Biochemist: The target is human Toll-like receptor 5 (TLR5): YKYDAYLCFSSKDFTWVQNALLKHLDTQYSDQNRFNLCFEERDFVPGENRIANIQDAIWNSRKIVCLVSRHFLRDGWCLEAFSYAQGRCLSDLNSALIMVVVGSLSQYQLMKHQSIRGFVQKQQYLRWPEDLQDVGWFLHKLSQQI

The starting binder is a nanobody: EVQLVESGGGLVQPGGSLRLSCAASGFTFSHYYMGWFRQAPGQEREFVALISYSGGGTLYSDSAKGRFTISRDNAKNTVYLQMNSLKPEDTGVYFCAAVPYIYDLEQEYDYWGQGTQVTVSS

Predicted structure:
């Protein structure tokens, strides 16, 4: 694989993703970081079809990390990327899709979205911690799943 | 338009108490972390207290621990800071702030109030 993980998130969450995740995980942000990550704002080919870029990112990445926020759930491209990544996971022996819930979203609110409903029903997701003191532990746990 | 309006500041003697309030409007209050910060003249703004959107997670600065209590009432869109055993070094302008996602105390917050003056003096 070209990348350790493709990070799928709404562009409205980019500043948060950069400061909370990329600075701690991505090797281009620090040589002490562990992973070669892919995300749209840096790694997509300008002028190419957006769905083709998403499909290429999913097939060229060992893991797919979807950061499910309220912005993610309102973005049809993010939901399509989630559905496409599920299709890859069903064709593989290993689960490649990691779902991370960010923000004030209940299980009942998540269940309203058909694209993610299977993961939500099985509680197959991580939740970004509500308590700031748990963020370091969460980053370690997420790193282990990548 | 988003507004955060602090109130409850004033002049108090050392050892006294004050309760600050911050009334929020223009956003869905229950989706946001709320924090209190303070700034003394000539000093950088410093963290005082933080409360999670559910109210289940609280965090205090070392100077606030044991003396201050942050709380929130999501039905009234209001966050509070109960300040007890006040000291002259607690003097400053107290600001409330809001952000929907937290990763660090020193992160940029989305919204800030105008502040309320707290003066602890004999």
């Amino acid at each position: 694989y070209k990348y350790d993980a493709y990070l799928c998130f709404s562009s409205k969450d980019f500043t948060w993703v950069q400061n909370a995740l990329l600075k701690h995980l991505d090797t281009q942000y620090s040589d002490q970081n562990r992973f070669n990550l892919c995300f749209e704002e840096r790694d997509f080919v300008p002028g190419e079809n957006r769905i083709a870029n998403i499909q290429d990112a999913i097939w060229n990445s060992r893991k797919i990390v979807c950061l499910v926020s309220r912005h993610f759930l309102r973005d049809g491209w993010c939901l399509e990327a989630f559905s496409y990544a599920q299709g890859r996971c069903l064709s593989d022996l290993n689960s490649a899709l990691i779902m991370v819930v960010v923000g004030s979203l209940s299980q009942y609110q998540l269940m309203k979205h058909q694209s993610i409903r299977g993961f939500v029903q099985k509680q197959q997701y991580l939740r970004w911690p509500e308590d700031l003191q748990d963020v370091g532990w969460f980053l370690h746990k997420l790193s282990q799943q990548i | 338009e988003v507004q955060l309006v602090e109130s409850g500041g004033g002049l108090v003697q050392p050892g006294g108490s004050l309760r600050l309030s911050c009334a929020a409007s223009g956003f869905t209050f229950s989706h946001y972390y709320m924090g209190w910060f303070r700034q003394a003249p000539g000093q950088e703004r410093e963290f005082v207290a933080l409360i999670s959107y559910s109210g289940g997670g609280t965090l205090y600065s070392d100077s606030a621990k044991g003396r201050f209590t942050i709380s929130r009432d999501n039905a009234k869109n209001t966050v509070y800071l109960q300040m007890n055993s006040l000291k002259p070094e607690d003097t400053g302008v107290y600001f409330c702030a809001a952000v929907p996602y937290i990763y660090d105390l020193e992160q940029e917050y989305d919204y800030w109030g105008q502040g309320t003056q707290v003066t602890v003096s004999s």

Where do they meet?

Structural biologist: The structures and binding outcomes here are all computed, not measured. Numbering runs sequentially along each chain, without an antibody scheme.

The binder's His31, in CDR1, hydrogen-bonds to target Arg70. Its Tyr33, Ser52, Tyr53 and Ser54 gather around Glu130 in a target loop. From CDR3, Tyr101 and Tyr103 rest against the target's helical Trp16, while Ile102 and Leu105 meet its Leu132.

Biochemist: How does I102L look for binding?

Structural biologist: Unremarkable, with predicted binding about unchanged. Like isoleucine, leucine lies against target Leu132 and keeps the backbone hydrogen bond to target Trp128. The two isomers seem to serve equally, and the start remains the best design so far.

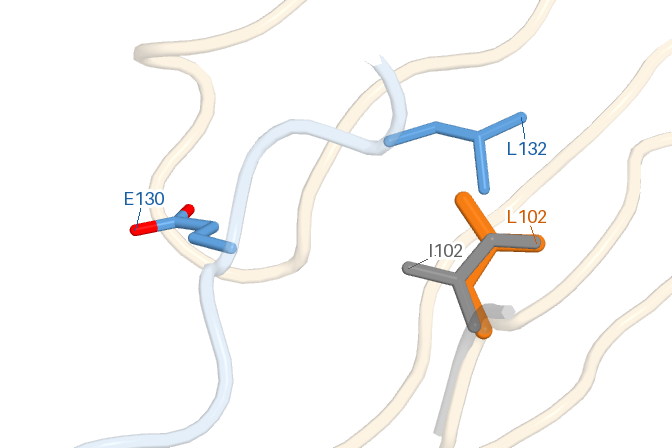
I102L near target Glu130 and Leu132, with the old side chain gray, the new one orange and target residues blue. Here and below, any dashes link polar atoms that lie close in one sampled model; some don't hold up in repeat predictions, and the text doesn't count them.

Biochemist: Summarise the binding consequence of Y53F/Y101V.

Structural biologist: Greatly reduced binding is predicted, so both edits are dropped. Binder Tyr53 normally contacts target Gly103, Ser104 and Glu130, while Tyr101 covers target Trp16, Val102 and Gly103. This candidate loses a hydroxyl at one position and an aromatic ring at the other. It has no reliable pose, and I can't separate the two effects.

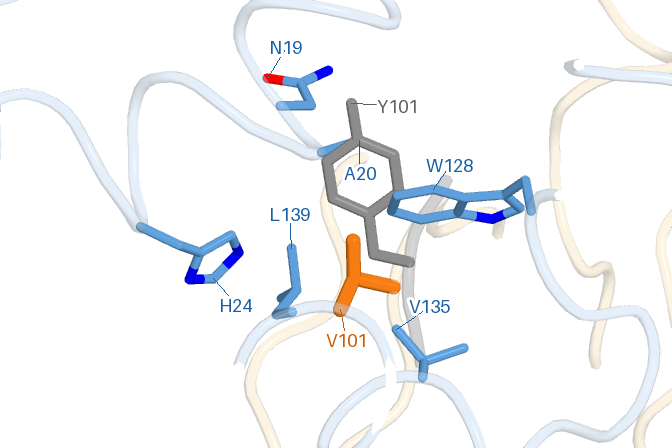
Y101V, with the old binder laid onto the new pose, near target Asn19, Ala20, His24, Trp128, Val135 and Leu139.

Biochemist: Does Y53L/Y101V make it bind better?

Structural biologist: No, it is predicted to bind far worse. Leucine and valine are hydrophobic, but lack the broad, flat faces that the tyrosines lay around target Gly103. That may be the trouble, though the binder's placement is too uncertain to show new contacts.

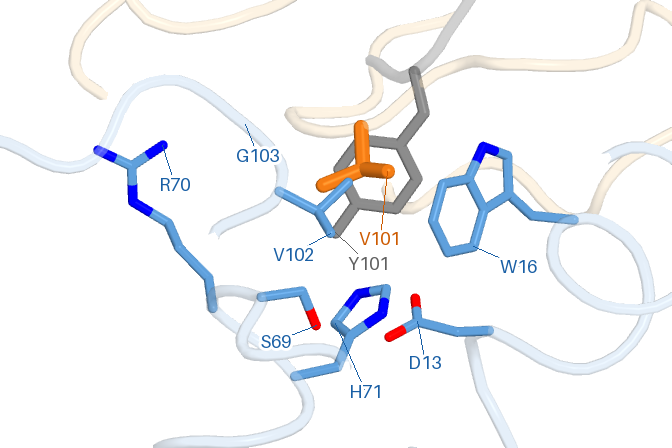
Y101V among target Asp13, Trp16, Ser69, Arg70, His71, Val102 and Gly103.

Biochemist: How does Y53E/Y101V look?

Structural biologist: Very poor; modelled binding deteriorates sharply, again without a trustworthy pose. Glutamate at binder position 53 could repel target Glu130. All three paired candidates share Y101V, which makes it a suspect, but none isolates it. Both tyrosines stay.

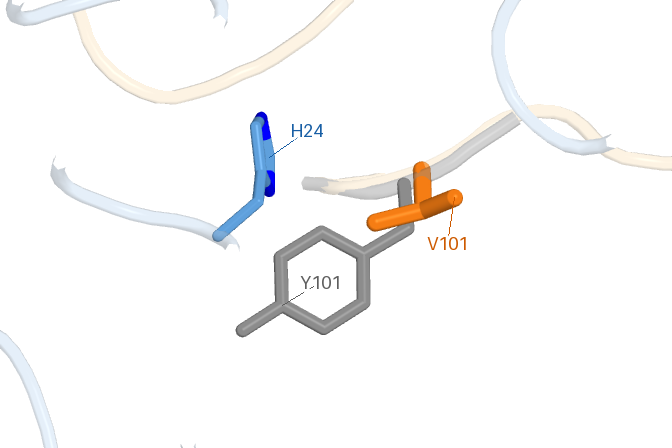
Y101V near target His24, with the old binder superimposed on the new pose.

Biochemist: What is the consequence of S54L?

Structural biologist: Much weaker predicted binding. Ser54, in CDR2, hydrogen-bonds to target Glu130, whereas the leucine candidate can't be placed with confidence. A bulky, nonpolar side chain probably makes a poor substitute for a hydroxyl beside a carboxylate. The start is still the best design so far.

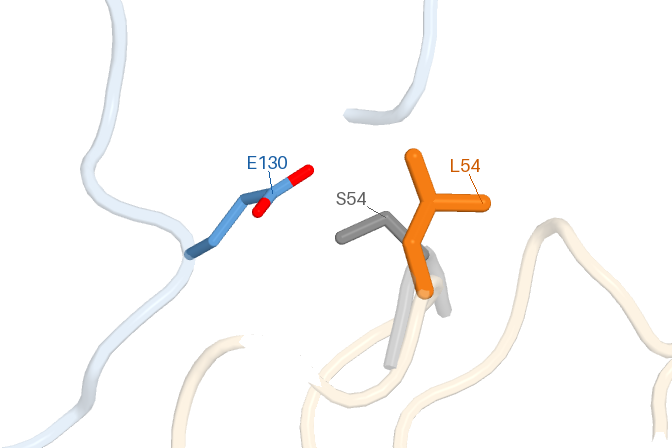
S54L beside target Glu130.

Biochemist: Does I102M improve binding?

Structural biologist: Yes, predicted binding goes up, making this the best design so far. Methionine keeps the contact with target Leu132 and the backbone hydrogen bond to Trp128, and its backbone gains another to target Trp16. Elsewhere, binder Tyr53 now hydrogen-bonds to the backbone of target Gly103, and binder Tyr101 reaches target Ser69. A flexible, unbranched side chain may let CDR3 settle more comfortably than isoleucine or leucine does.

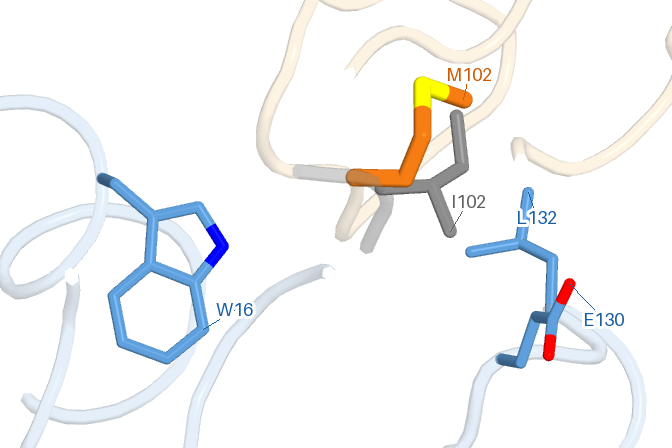
I102M with target Trp16, Glu130 and Leu132.

Biochemist: With Met102 carried forward, how does S52R look?

Structural biologist: Poor; computed binding falls steeply. Ser52, in CDR2, sits against target Glu130 and hydrogen-bonds to it. Arginine might seem a natural partner for that acid, but no dependable pose emerges. It may simply be too long for the space serine occupies.

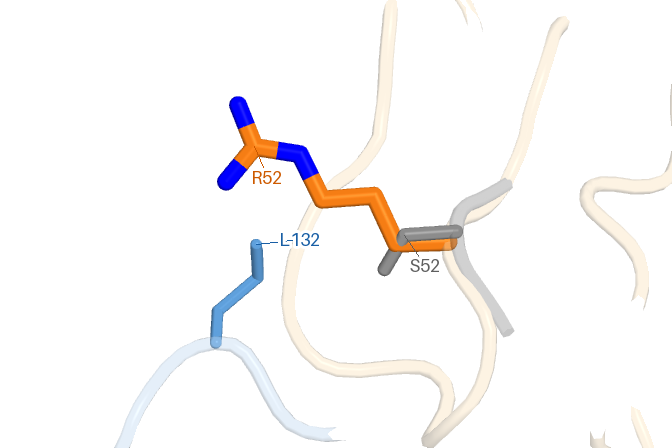
S52R near target Leu132, with the old binder overlaid on the new pose.

Biochemist: Summarise what S52A does.

Structural biologist: Greatly reduced binding is expected, and the pose is uncertain. Alanine is small but lacks the hydroxyl that serine offers target Glu130. Bulk alone therefore can't explain both edits here, and the lost hydrogen bond is the likelier common cause. Ser52 stays.

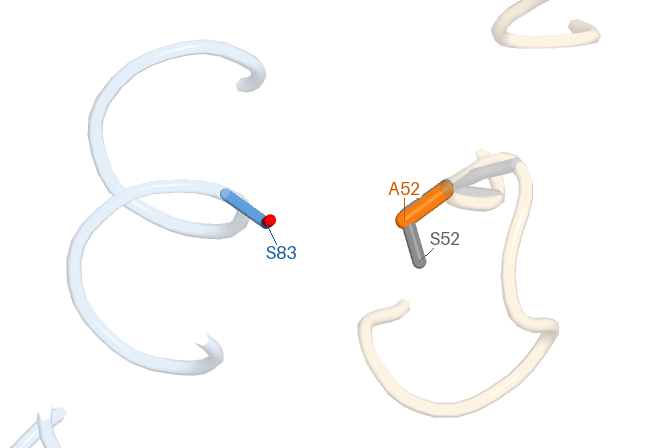
S52A near target Ser83, with the old binder laid onto the new pose.

Biochemist: Does Y53N help it bind?

Structural biologist: No, it binds far worse in the prediction. In the best design so far, Tyr53 lies across target Gly103, Ser104 and Glu130 and hydrogen-bonds to the Gly103 backbone. Asparagine is polar and much shorter, so it probably can't cover that surface, although there is no credible pose to check.

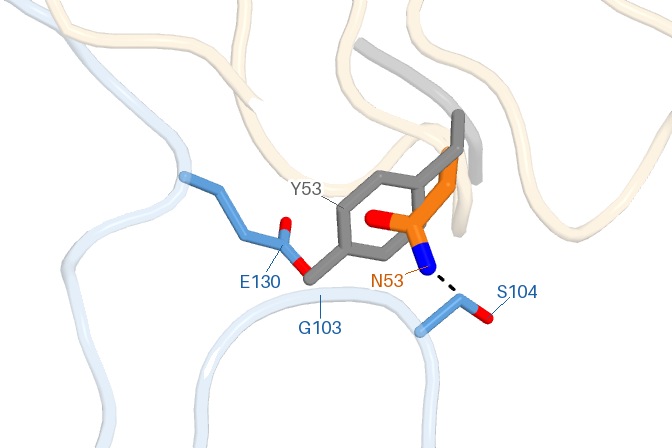
Y53N with target Gly103, Ser104 and Glu130.

Biochemist: How does G57S look for binding?

Structural biologist: Promising: predicted binding improves. Gly57, in CDR2, has no consistent target contact, while serine rests against target Asp131. A small polar side chain plausibly suits this acidic loop and extends the interface along it. The backbone hydrogen bond from binder Met102 to target Trp16 disappears, yet I102M/G57S becomes the best design so far.

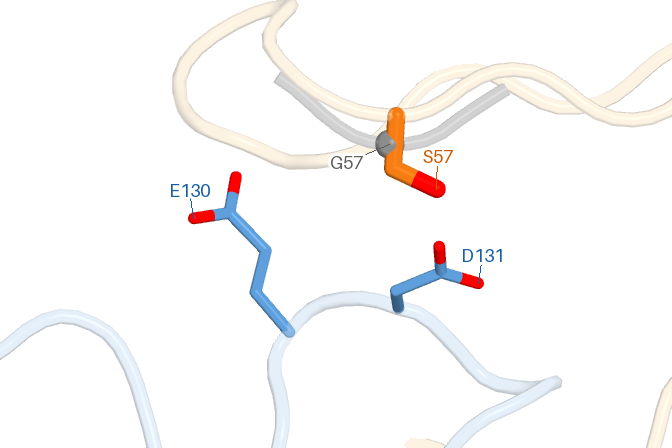
G57S beside target Glu130 and Asp131.

Biochemist: What is the binding consequence of D104M?

Structural biologist: A large predicted reduction, so aspartate stays. Asp104, in CDR3, only grazes target Leu132, and the methionine candidate has no reliable placement. The contacts don't explain so large a loss. Perhaps aspartate helps maintain the shape of the binder's own loop.

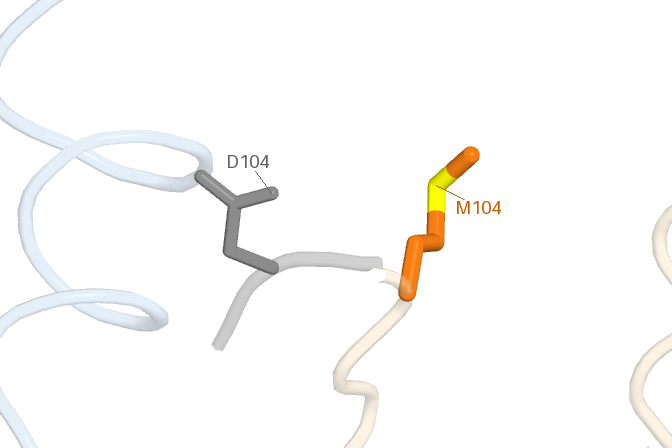
D104M, with the old binder laid onto the new pose and no target residue close enough to draw.

Biochemist: Does P100E make it bind better?

Structural biologist: Yes, modelled binding goes up. Pro100, in CDR3, makes no lasting contact with the target, but glutamate forms a salt bridge with target Arg70. The backbone hydrogen bond from binder Met102 to target Trp16 also returns. Charge pairing is the likely benefit, though removing proline may also free the backbone. P100E joins the best design so far.

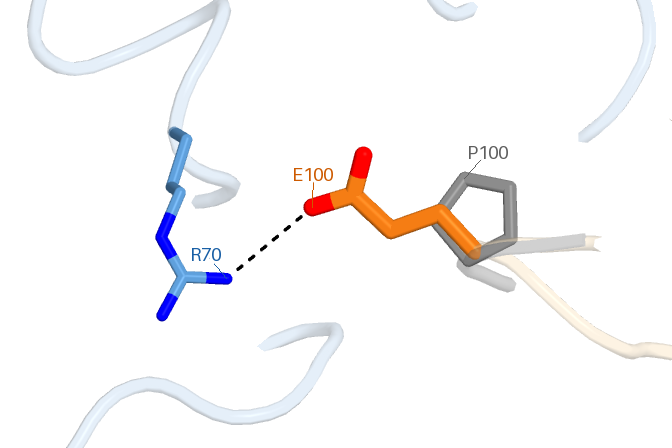
P100E beside target Arg70.

Biochemist: How does M102I look in that background?

Structural biologist: Poor; predicted binding deteriorates, so methionine stays. Isoleucine still touches target Leu132 and keeps backbone hydrogen bonds to both Trp16 and Trp128 of the target. These contacts don't explain the difference, which suggests that methionine's advantage involves more than the Trp16 bond.

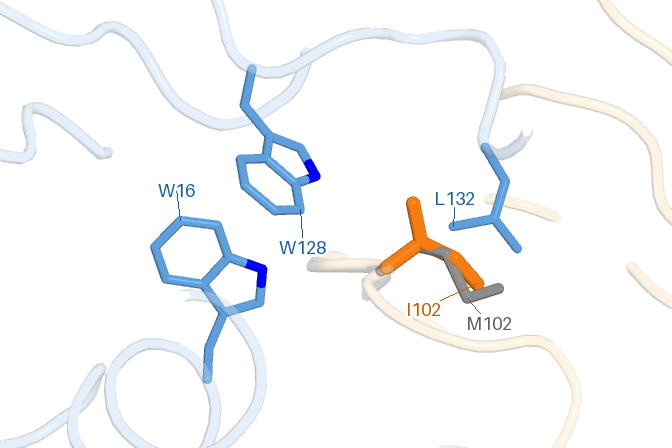
M102I with target Trp16, Trp128 and Leu132.

Biochemist: Summarise the effect of Y53T.

Structural biologist: Reduced binding is predicted, and tyrosine stays. Threonine keeps contact with target Ser104 and makes a hydrogen bond to Glu130, but gives up the ring's packing against target Gly103 and Glu130. Binder Leu59 also loses touch with target Leu132. The new hydrogen bond apparently doesn't repay the lost surface.

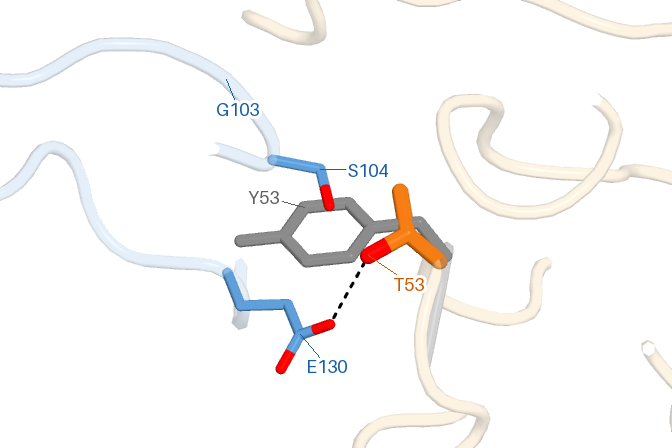
Y53T with target Gly103, Ser104 and Glu130.

Biochemist: Which candidate is best overall?

Structural biologist: G57S/P100E/I102M. It is predicted to bind far better than the start, with a confidently modelled interface. Its sequence is: EVQLVESGGGLVQPGGSLRLSCAASGFTFSHYYMGWFRQAPGQEREFVALISYSGGSTLYSDSAKGRFTISRDNAKNTVYLQMNSLKPEDTGVYFCAAVEYMYDLEQEYDYWGQGTQVTVSS

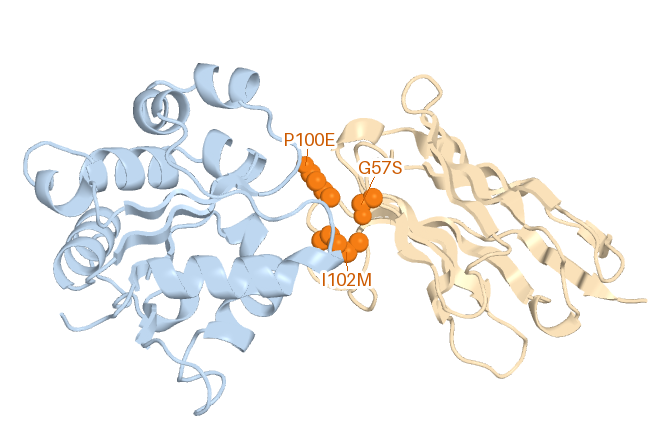
The whole final complex, with the target pale blue, the binder pale orange and the G57S/P100E/I102M side chains as orange spheres.

Biochemist: So what does this target want from a binder?

Structural biologist: Along the target's acidic loop, the predictions favor small hydroxyl side chains. Binder Ser52 and Ser54 hydrogen-bond to target Glu130, and in the final design Ser57 does so to Asp131. Binder Tyr33 holds the Glu130 backbone, with the ring of Tyr53 packed alongside. Target Arg70 suits an acid at binder position 100, together with His31.

Around target Trp16 and Leu132, they favor aromatic and hydrophobic side chains in CDR3: Tyr101, Tyr103, Leu105 and methionine at 102. The roles of binder His31, Tyr33, Tyr103 and Leu105 rest on modelled contacts alone, and Tyr101 is changed only together with Tyr53.

The predictions argue against removing the binder's hydroxyls at 52 or 54, shrinking Tyr53, replacing Tyr53 and Tyr101 together, or swapping Asp104 for methionine, however little of the target it touches.